Side-chain swaps in a nanobody designed against PrtN

The target was the pyocin activator protein PrtN from Pseudoalteromonas.

Target sequence: MTANSDGSKDMYMLAEDFETQLLRLYGSPVLSGENLSTALGYSSLDAFRQAIHRKTVPVPLYTMENRRGRYAYVKDVADFLATMSHKQP

Starting nanobody, numbered sequentially along the chain: QVQLQESGGGLVQPGGSLRLSCTASESVLNGNFMGWYRQISGKERELVARILTILTYTDYSDSVKGRFTITRDNTKNTVYLQMNSLKRGDTAVYYCNAEQNGGSDVEDIWGQGTQVTVSS

Modelled complex:
């Protein structure tokens, strides 16, 4: 079944499913460091750091007063992964 | 650079089974897909099956649903394609694929291809 309306509904449900899976896998509503790099599909932490420098990371990144480094919300990562999962090569 | 090594192709009778394997030279535990595409003679390469390497999600072309199963073993950096109830129309070169982001662009990494021939 490949109806467009079904595809849109499936993407929304997929994003919720991915968020649930990410929360279970990492145990946190935010990701950083190697975990964030891996979840976003970078080949290495160095590639992720280059993407940060070039401002090509496909989700919002935050700094927080009580935490070192850059973070992303699991929800935003899940939304990105669901979008990528509808892509055709 | 990740390299993909494929195995498991061959000649099989209609109704038979084959299991393809694809091993990545490095860990691919990330949000990218690995999977299998095929090229039927005279046609463009088409998706067969793909699996996310970090989360539970699989995607199959309609022509193989119910007959083919993609799985992964992340401890071996390997994905498998179990092909059951093979038909003559499944004859093709099967290519393993992995997606990577090297910092700027998502790139596709391809294996060399393995021939699957379904013939009596």
């Amino acid at each position: 079944m490949t109806a467009n309306s079904d595809g849109s509904k499936d993407m929304y449900m997929l994003a919720e499913d991915f968020e649930t899976q990410l929360l279970r896998l990492y145990g946190s509503p935010v990701l950083s460091g190697e975990n964030l790099s891996t979840a976003l599909g970078y080949s290495s932490l160095d590639a992720f750091r280059q993407a940060i420098h070039r401002k090509t990371v496909p989700v919002p990144l935050y700094t927080m007063e009580n935490r070192r480094g850059r973070y992303a919300y699991v929800k935003d990562v899940a939304d990105f992964l669901a979008t990528m999962s509808h892509k055709q090569p | 650079q990740v390299q993909l090594q494929e195995s498991g192709g061959g000649l099989v009778q209609p109704g038979g089974s084959l299991r393809l394997s694809c091993t990545a030279s490095e860990s691919v535990l990330n949000g990218n897909f690995m999977g299998w595409y095929r090229q039927i003679s005279g046609k463009e390469r088409e998706l067969v099956a793909r699996i996310l390497t970090i989360l539970t999600y699989t995607d199959y072309s309609d022509s193989v649903k119910g007959r083919f199963t993609i799985t992964r073993d992340n401890t071996k950096n390997t994905v498998y394609l179990q092909m059951n109830s093979l038909k003559r129309g499944d004859t093709a070169v099967y290519y393993c694929n992995a997606e990577q982001n090297g910092g700027s662009d998502v790139e596709d990494i391809w294996g060399q291809g393995t021939q699957v021939t379904v013939s009596s």

All structures and outcomes here came from computational prediction, and none was confirmed by experiment.

The first variant changed binder glycine 31 to phenylalanine and leucine 52 to valine, and it scored below the parent sequence, at this point the starting design. In CDR1, Gly31 had made a backbone hydrogen bond with target Thr38, whereas Phe31 only grazed target Gly41, and binder Asn30 and Asn32 lost contacts too. In CDR2, Val52 still lay against target Phe18 and also reached Leu81. The disturbed CDR1 may have been the cost, but neither swap was tested alone.

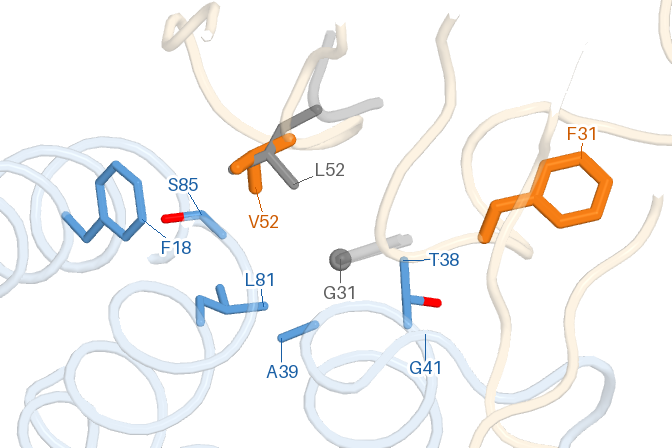
Glycine 31 to phenylalanine and leucine 52 to valine near target Phe18, Thr38, Gly41 and Leu81, with old side chains gray, new ones orange and target residues blue. Here and below, any dashes link polar atoms that lie close in one sampled model; the description keeps to bonds found in a majority of the models.

Swapping binder glycine 31 to tyrosine and leucine 52 to alanine gave a variant that scored far below the parent sequence. The prediction could not place it reliably. The pair put a bulky ring beside target Thr38 and removed most of the side chain touching target Phe18, and either could have contributed.

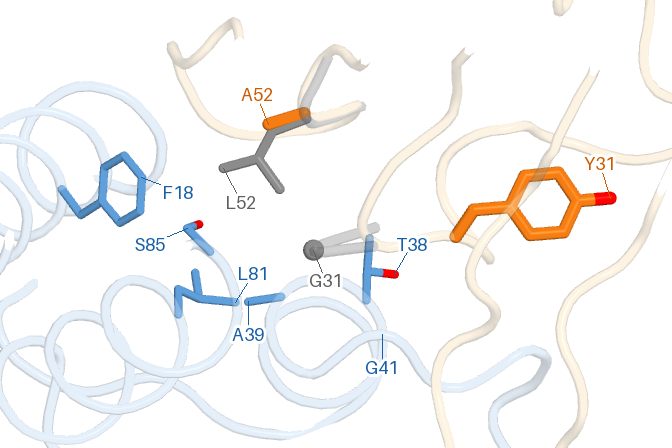
Glycine 31 to tyrosine and leucine 52 to alanine, laid onto the parent pose near target Phe18, Thr38 and Gly41.

With binder leucine 55 changed to proline, the design scored far below the parent sequence. This CDR2 leucine had rested against Phe18, Gln21 and Leu22 on a helical, largely hydrophobic part of the target. Proline kept the first two and traded Leu22 for Leu81, while the binder's Gly31 bond disappeared. Its short, rigid ring probably filled the site less well and constrained the loop.

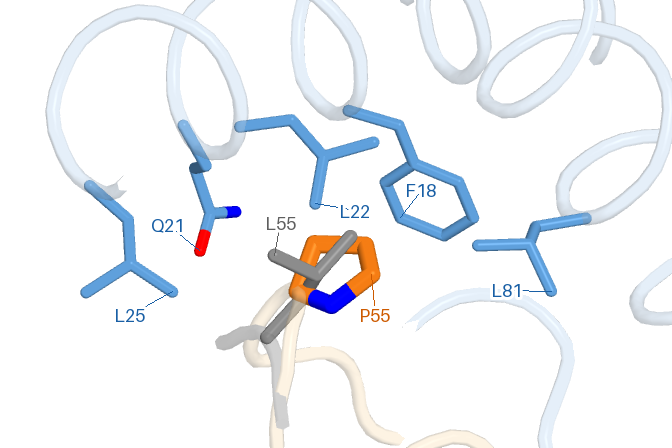
Leucine 55 to proline among target Phe18, Gln21, Leu22, Leu25 and Leu81.

A variant with binder tyrosine 57 to phenylalanine and glycine 103 to valine scored below the parent sequence. Phe57 preserved the tyrosine's packing on target Leu14, Phe18 and Ser85. In CDR3, Val103 replaced a backbone hydrogen bond to target Thr56 with packing on Tyr42, Pro58 and Phe80, and binder Asp105 gained a salt bridge to target Arg54. However, binder Gln100 and Asn101 lost contacts with target Tyr42 and Ser43, suggesting that the rearranged loop gave up more than it gained.

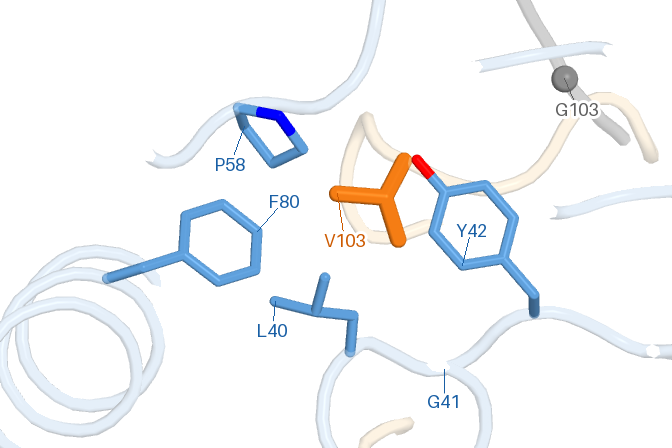
Glycine 103 to valine near target Tyr42, Pro58 and Phe80, with the old binder laid onto the new pose.

Binder leucine 29 to methionine, together with asparagine 101 to phenylalanine, also scored below the parent sequence. Position 29 merely lost a faint contact with target Thr38. Asn101 had paired its backbone with those of target Gly41 and Ser43. Phe101 kept only the Gly41 bond while packing on Tyr42, Pro58 and Phe80, and binder Ser104 lost its bond to target Arg54. Again, added hydrophobic contact seemed a poor exchange for CDR3 hydrogen bonds.

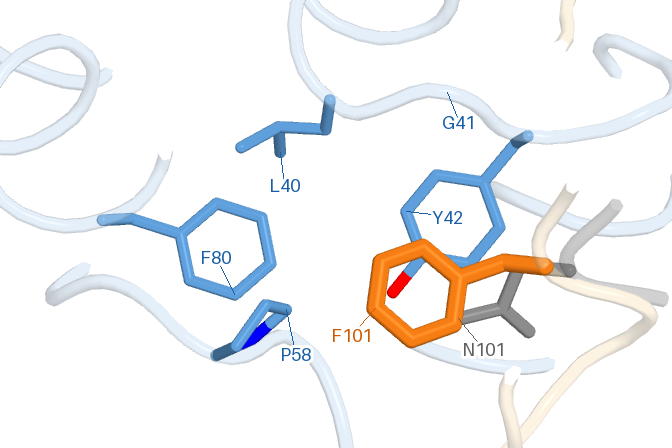
Asparagine 101 to phenylalanine beside target Gly41, Tyr42, Pro58 and Phe80.

On its own, binder leucine 52 to alanine scored below the parent sequence. Leucine had reached target Phe18, but alanine made no lasting contact, presumably because a methyl group was too short. Several CDR1 contacts shifted as well. The drop was smaller than when this swap came with Tyr31, implying that the tyrosine had added a penalty there.

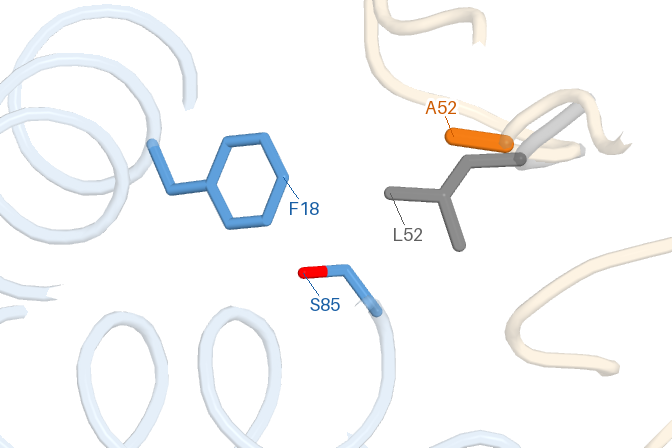
Leucine 52 to alanine near target Phe18 and Ser85.

Changing binder leucine 55 to arginine left the variant scoring far below the parent sequence. No dependable binding arrangement emerged. A long, charged side chain was probably ill suited to the place leucine had occupied against target Phe18 and Leu22, where it would have to shed water.

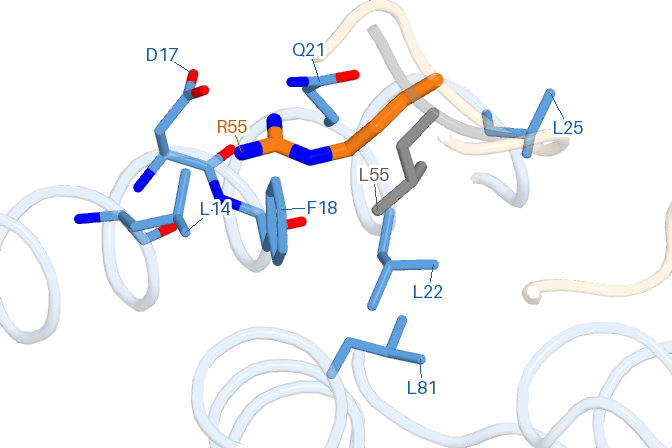
Leucine 55 to arginine, laid onto the parent pose near target Asp17, Phe18, Gln21 and Leu22.

The variant combining binder arginine 50 to glutamine and tyrosine 57 to asparagine scored far below the parent sequence. Its position on the target was uncertain. Arg50 had hydrogen bonded to the backbone of target Ser85, and Tyr57 had covered target Leu14, Phe18 and Ser85. Shorter amide side chains could plausibly supply neither the reach nor the flat surface, though the two effects could not be separated.

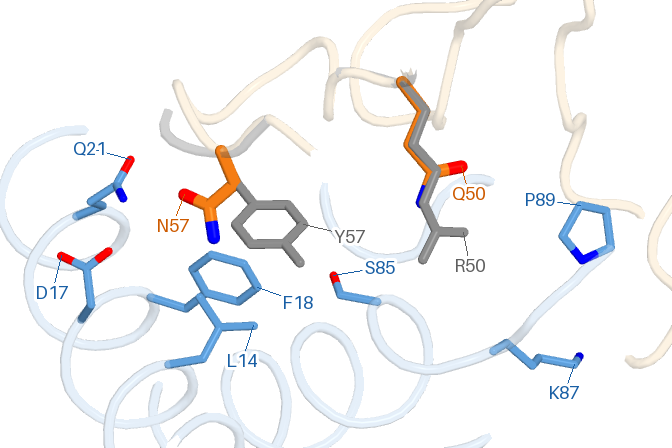
Arginine 50 to glutamine and tyrosine 57 to asparagine, laid onto the parent pose near target Leu14, Phe18 and Ser85.

Binder leucine 55 to isoleucine and tyrosine 57 to proline together scored far below the parent sequence. The complex could not be modelled with confidence. Both original residues had touched target Phe18. Isoleucine retained the hydrophobic character with different branching, while proline removed an aromatic ring and restricted the backbone, so this pair said little about isoleucine alone.

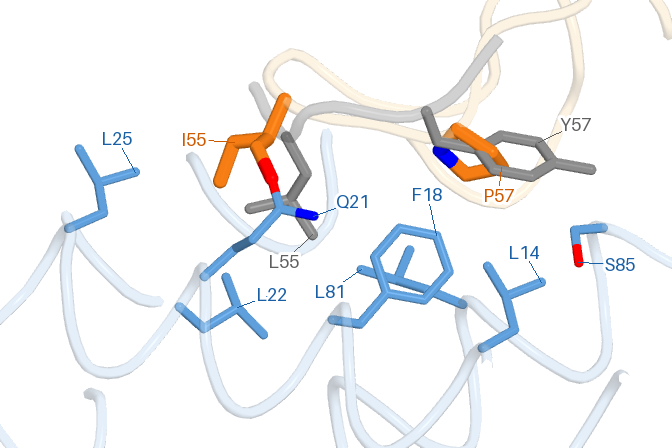
Leucine 55 to isoleucine and tyrosine 57 to proline near target Leu14, Phe18, Gln21 and Leu22.

When binder leucine 55 to arginine was paired with glycine 102 to serine, the result scored far below the parent sequence. It had no trustworthy pose. Gly102 in CDR3 had only brushed target Ser43, Ala47 and Gln50. Since Arg55 alone had produced the same outcome, the serine offered no evident rescue, and its own effect remained unknown.

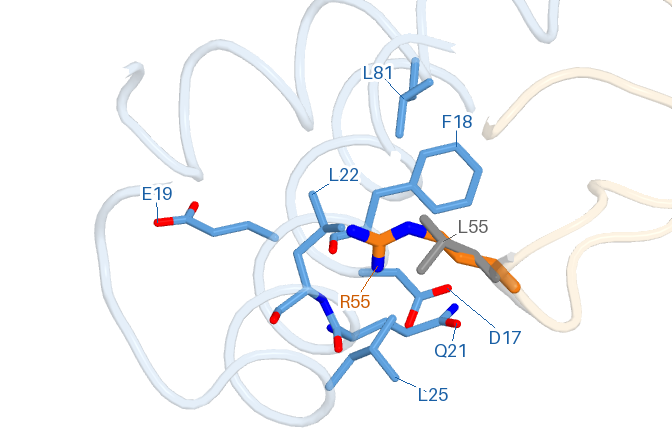
Leucine 55 to arginine, laid onto the parent pose near target Phe18, Glu19, Gln21 and Leu22.

Binder leucine 55 to glutamate scored far below the parent sequence. This variant also lacked a reliable placement. With both charges faring badly, the likeliest reading was that the site against target Phe18 and Leu22 needed a nonpolar side chain, and the proline result suggested that shape mattered too.

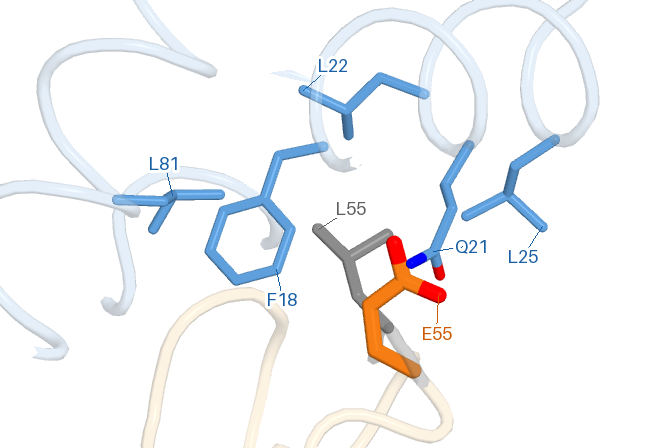
Leucine 55 to glutamate, laid onto the parent pose among target Phe18, Gln21, Leu22 and Leu25.

A variant with binder glycine 31 to asparagine and aspartate 59 to tyrosine scored above the parent sequence. Asn31 gave up the backbone bond to target Thr38 and only skimmed Gly41, while position 59 in CDR2 had no stable target contact before or after. Nearby, binder Asn30 moved to target Ser43, Asn32 bonded to the backbone of target Leu40, and Phe33 gained target Met84. This resettling of CDR1 may have helped, but neither swap could be credited alone. Evidently the Thr38 bond was dispensable. Both swaps were carried into the new parent sequence.

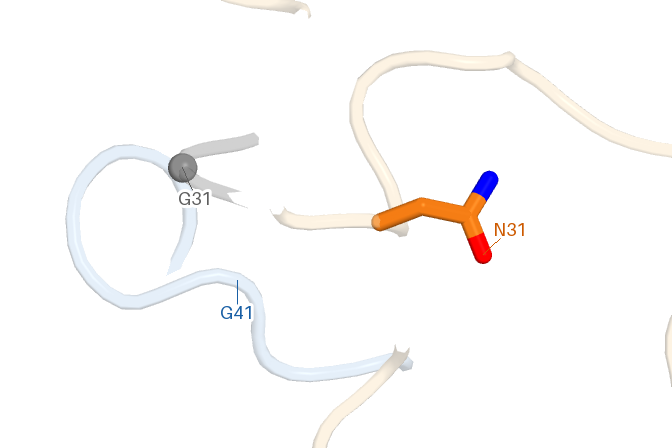
Glycine 31 to asparagine beside target Gly41, with the old binder laid onto the new pose.

Swapping binder isoleucine 54 to threonine and tyrosine 57 to proline produced a variant scoring far below the new parent sequence. The prediction found no convincing pose. Ile54 in CDR2 had packed against target Ala39, and threonine was smaller and more polar. Pro57 had now appeared in two such variants, which made the lost ring over target Leu14 and Phe18 a suspect, although it was never isolated.

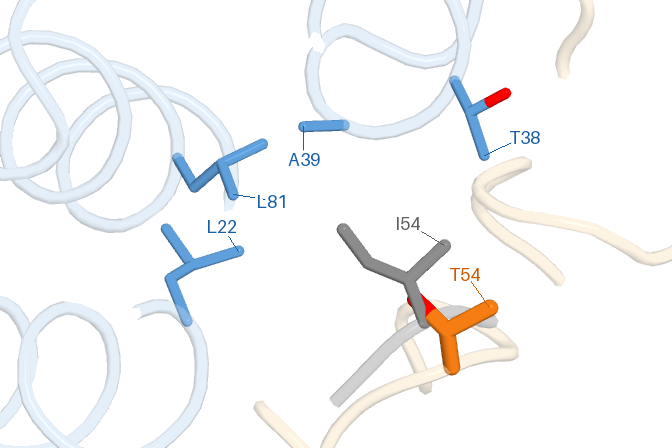
Isoleucine 54 to threonine near target Leu22, Thr38, Ala39 and Leu81.

Binder phenylalanine 33 to methionine, with tyrosine 57 to phenylalanine, scored far below the parent sequence. Phe33 in CDR1 had lain across target Met84 and Ser85, but methionine touched only Ser85. Binder Arg50 and Asn32 lost their bonds to the backbones of target Met84 and Leu40, respectively. Phe57 again kept the tyrosine's contacts, so position 33 looked the likelier cause, though a role for the missing hydroxyl could not be excluded.

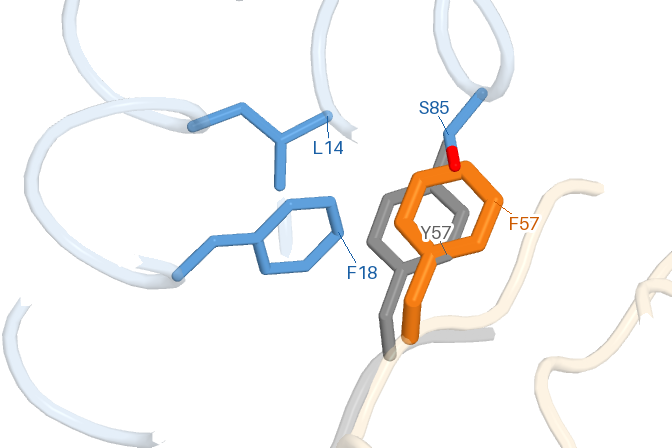
Tyrosine 57 to phenylalanine against target Leu14, Phe18 and Ser85.

With binder phenylalanine 33 to leucine and threonine 56 to alanine, the design scored far below the parent sequence. Leu33 retained target Met84 but lost Ser85, and the binder's Asn32 bond to target Leu40 again vanished. Ala56 in CDR2 preserved the backbone bond to target Gln21. Neither nonaromatic replacement at position 33 spanned both target residues, hinting that the flat ring mattered, but each had come with a second swap.

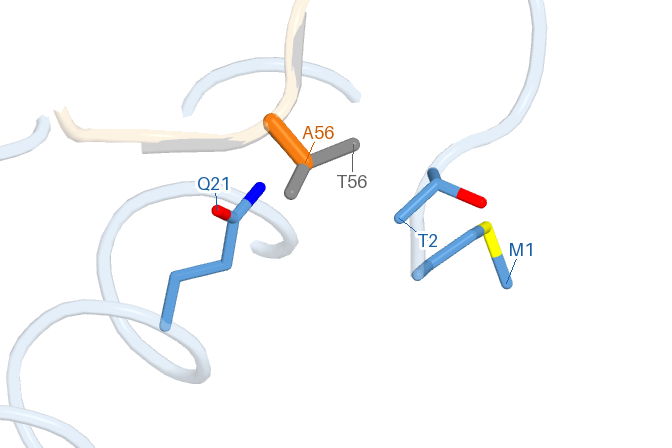
Threonine 56 to alanine near target Met1, Thr2 and Gln21.

The single swap of binder threonine 56 to aspartate scored below the parent sequence. The backbone hydrogen bond to target Gln21 survived and no other contacts changed, so the contacts did not explain the drop.

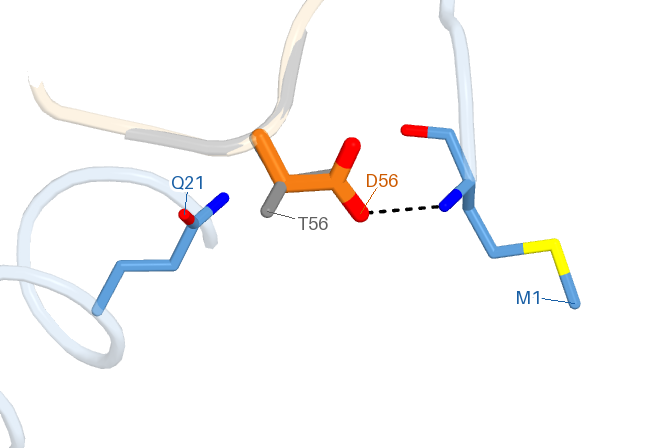
Threonine 56 to aspartate near target Met1 and Gln21.

Changing binder phenylalanine 33 to tyrosine gave a variant that scored far below the parent sequence. Tyrosine kept the packing on target Met84 and Ser85 and added a hydrogen bond to the backbone of Leu81. Yet the binder shifted, its Asn101 losing the backbone pairing with target Ser43 and its Val106 leaving target Met84. Accommodating the hydroxyl apparently displaced contacts elsewhere. Taken with methionine and leucine, this suggested a site closely matched to phenylalanine.

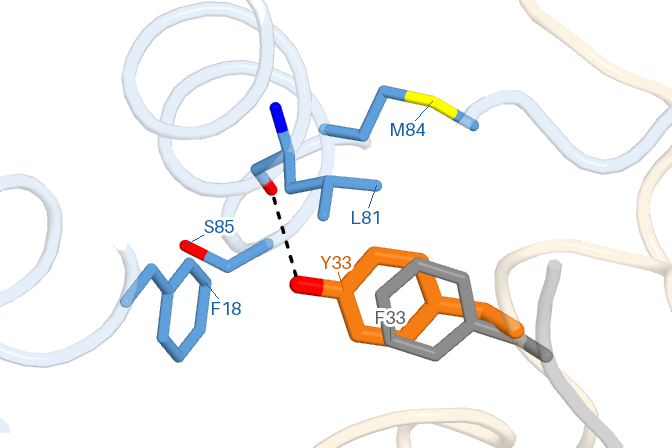
Phenylalanine 33 to tyrosine among target Phe18, Leu81, Met84 and Ser85.

Binder asparagine 32 to leucine scored above the parent sequence. The asparagine's hydrogen bond to the backbone of target Leu40 gave way to packing against Leu40, Gly41 and Phe80, and binder Asn101 gained packing on target Gly41. Leucine probably suited this nonpolar patch better than an amide did, and it reached Phe80 without costing CDR3 its hydrogen bonds. The swap was kept in the parent sequence.

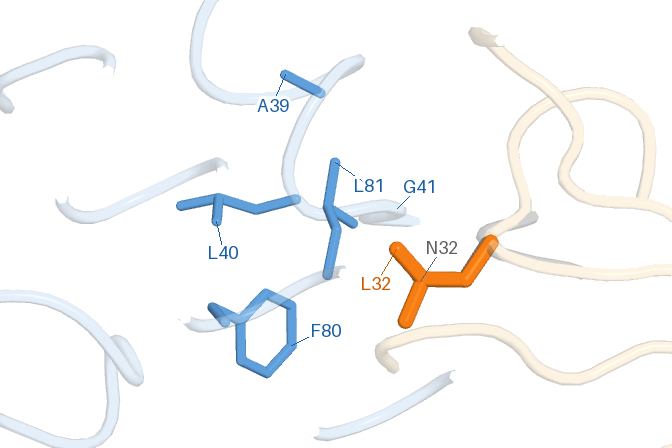
Asparagine 32 to leucine against target Leu40, Gly41 and Phe80.

A variant with binder glycine 103 to leucine and serine 104 to glutamine scored below the updated parent sequence. Leu103 exchanged the backbone bond to target Thr56 for packing on Pro58 and Phe80. Gln104 left target Arg54, bonding instead to Gly41 and Ser43 and packing on Tyr42. Meanwhile, binder Asn101 lost its backbone pairing with target Gly41, Gln100 lost target Ser43, and Leu32 lost target Leu40. As with Val103, the new contacts seemed to displace established ones, though the blame could not be assigned to one swap.

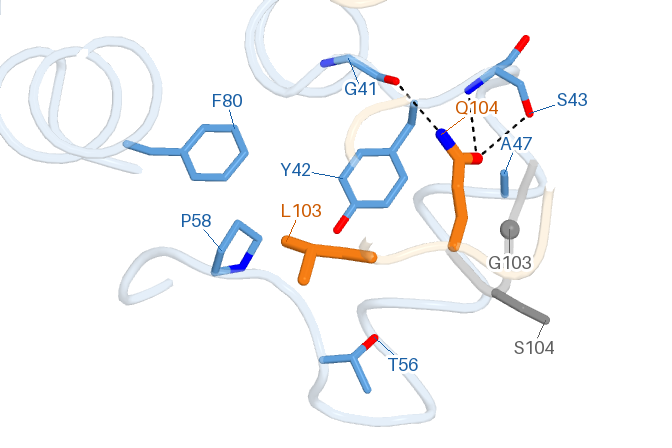
Glycine 103 to leucine and serine 104 to glutamine near target Gly41, Ser43, Thr56, Pro58 and Phe80, with the old binder laid onto the new pose.

The best design overall carried glycine 31 to asparagine, asparagine 32 to leucine and aspartate 59 to tyrosine. It scored far above the starting nanobody, and its interface was predicted with confidence.

Final sequence: QVQLQESGGGLVQPGGSLRLSCTASESVLNNLFMGWYRQISGKERELVARILTILTYTYYSDSVKGRFTITRDNTKNTVYLQMNSLKRGDTAVYYCNAEQNGGSDVEDIWGQGTQVTVSS

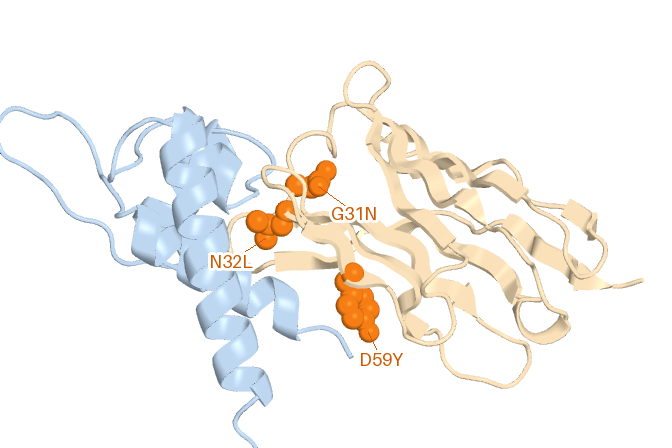
The whole final complex, with the target pale blue, the binder pale orange and the side chains that differ from the start as orange spheres.

On this target, the predictions favored hydrophobic cover over the helix bearing Leu14, Phe18 and Leu22, supplied by binder Leu52, Leu55 and an aromatic ring at position 57, with Thr56 bonding through its backbone to target Gln21. They favored phenylalanine at binder position 33 across target Met84 and Ser85, alongside Arg50 reaching the backbone of those residues. The clearest gain came from leucine at binder position 32, against target Leu40, Gly41 and Phe80. In CDR3 they preferred small or polar residues, with Asn101 paired to the backbone of target Gly41 and Ser43, Gly103 bonded to target Thr56 and Ser104 to target Arg54.

The binder swaps to avoid, by these predictions, were a charge or proline at 55, alanine at 52, aspartate at 56 and tyrosine at 33. Evidence from paired swaps also weighed, less firmly, against aromatic residues at 31, removing the ring at 33 or 57, and bulky hydrophobic residues at 101 or 103. Added packing was favored where it left the CDR3 hydrogen bonds intact.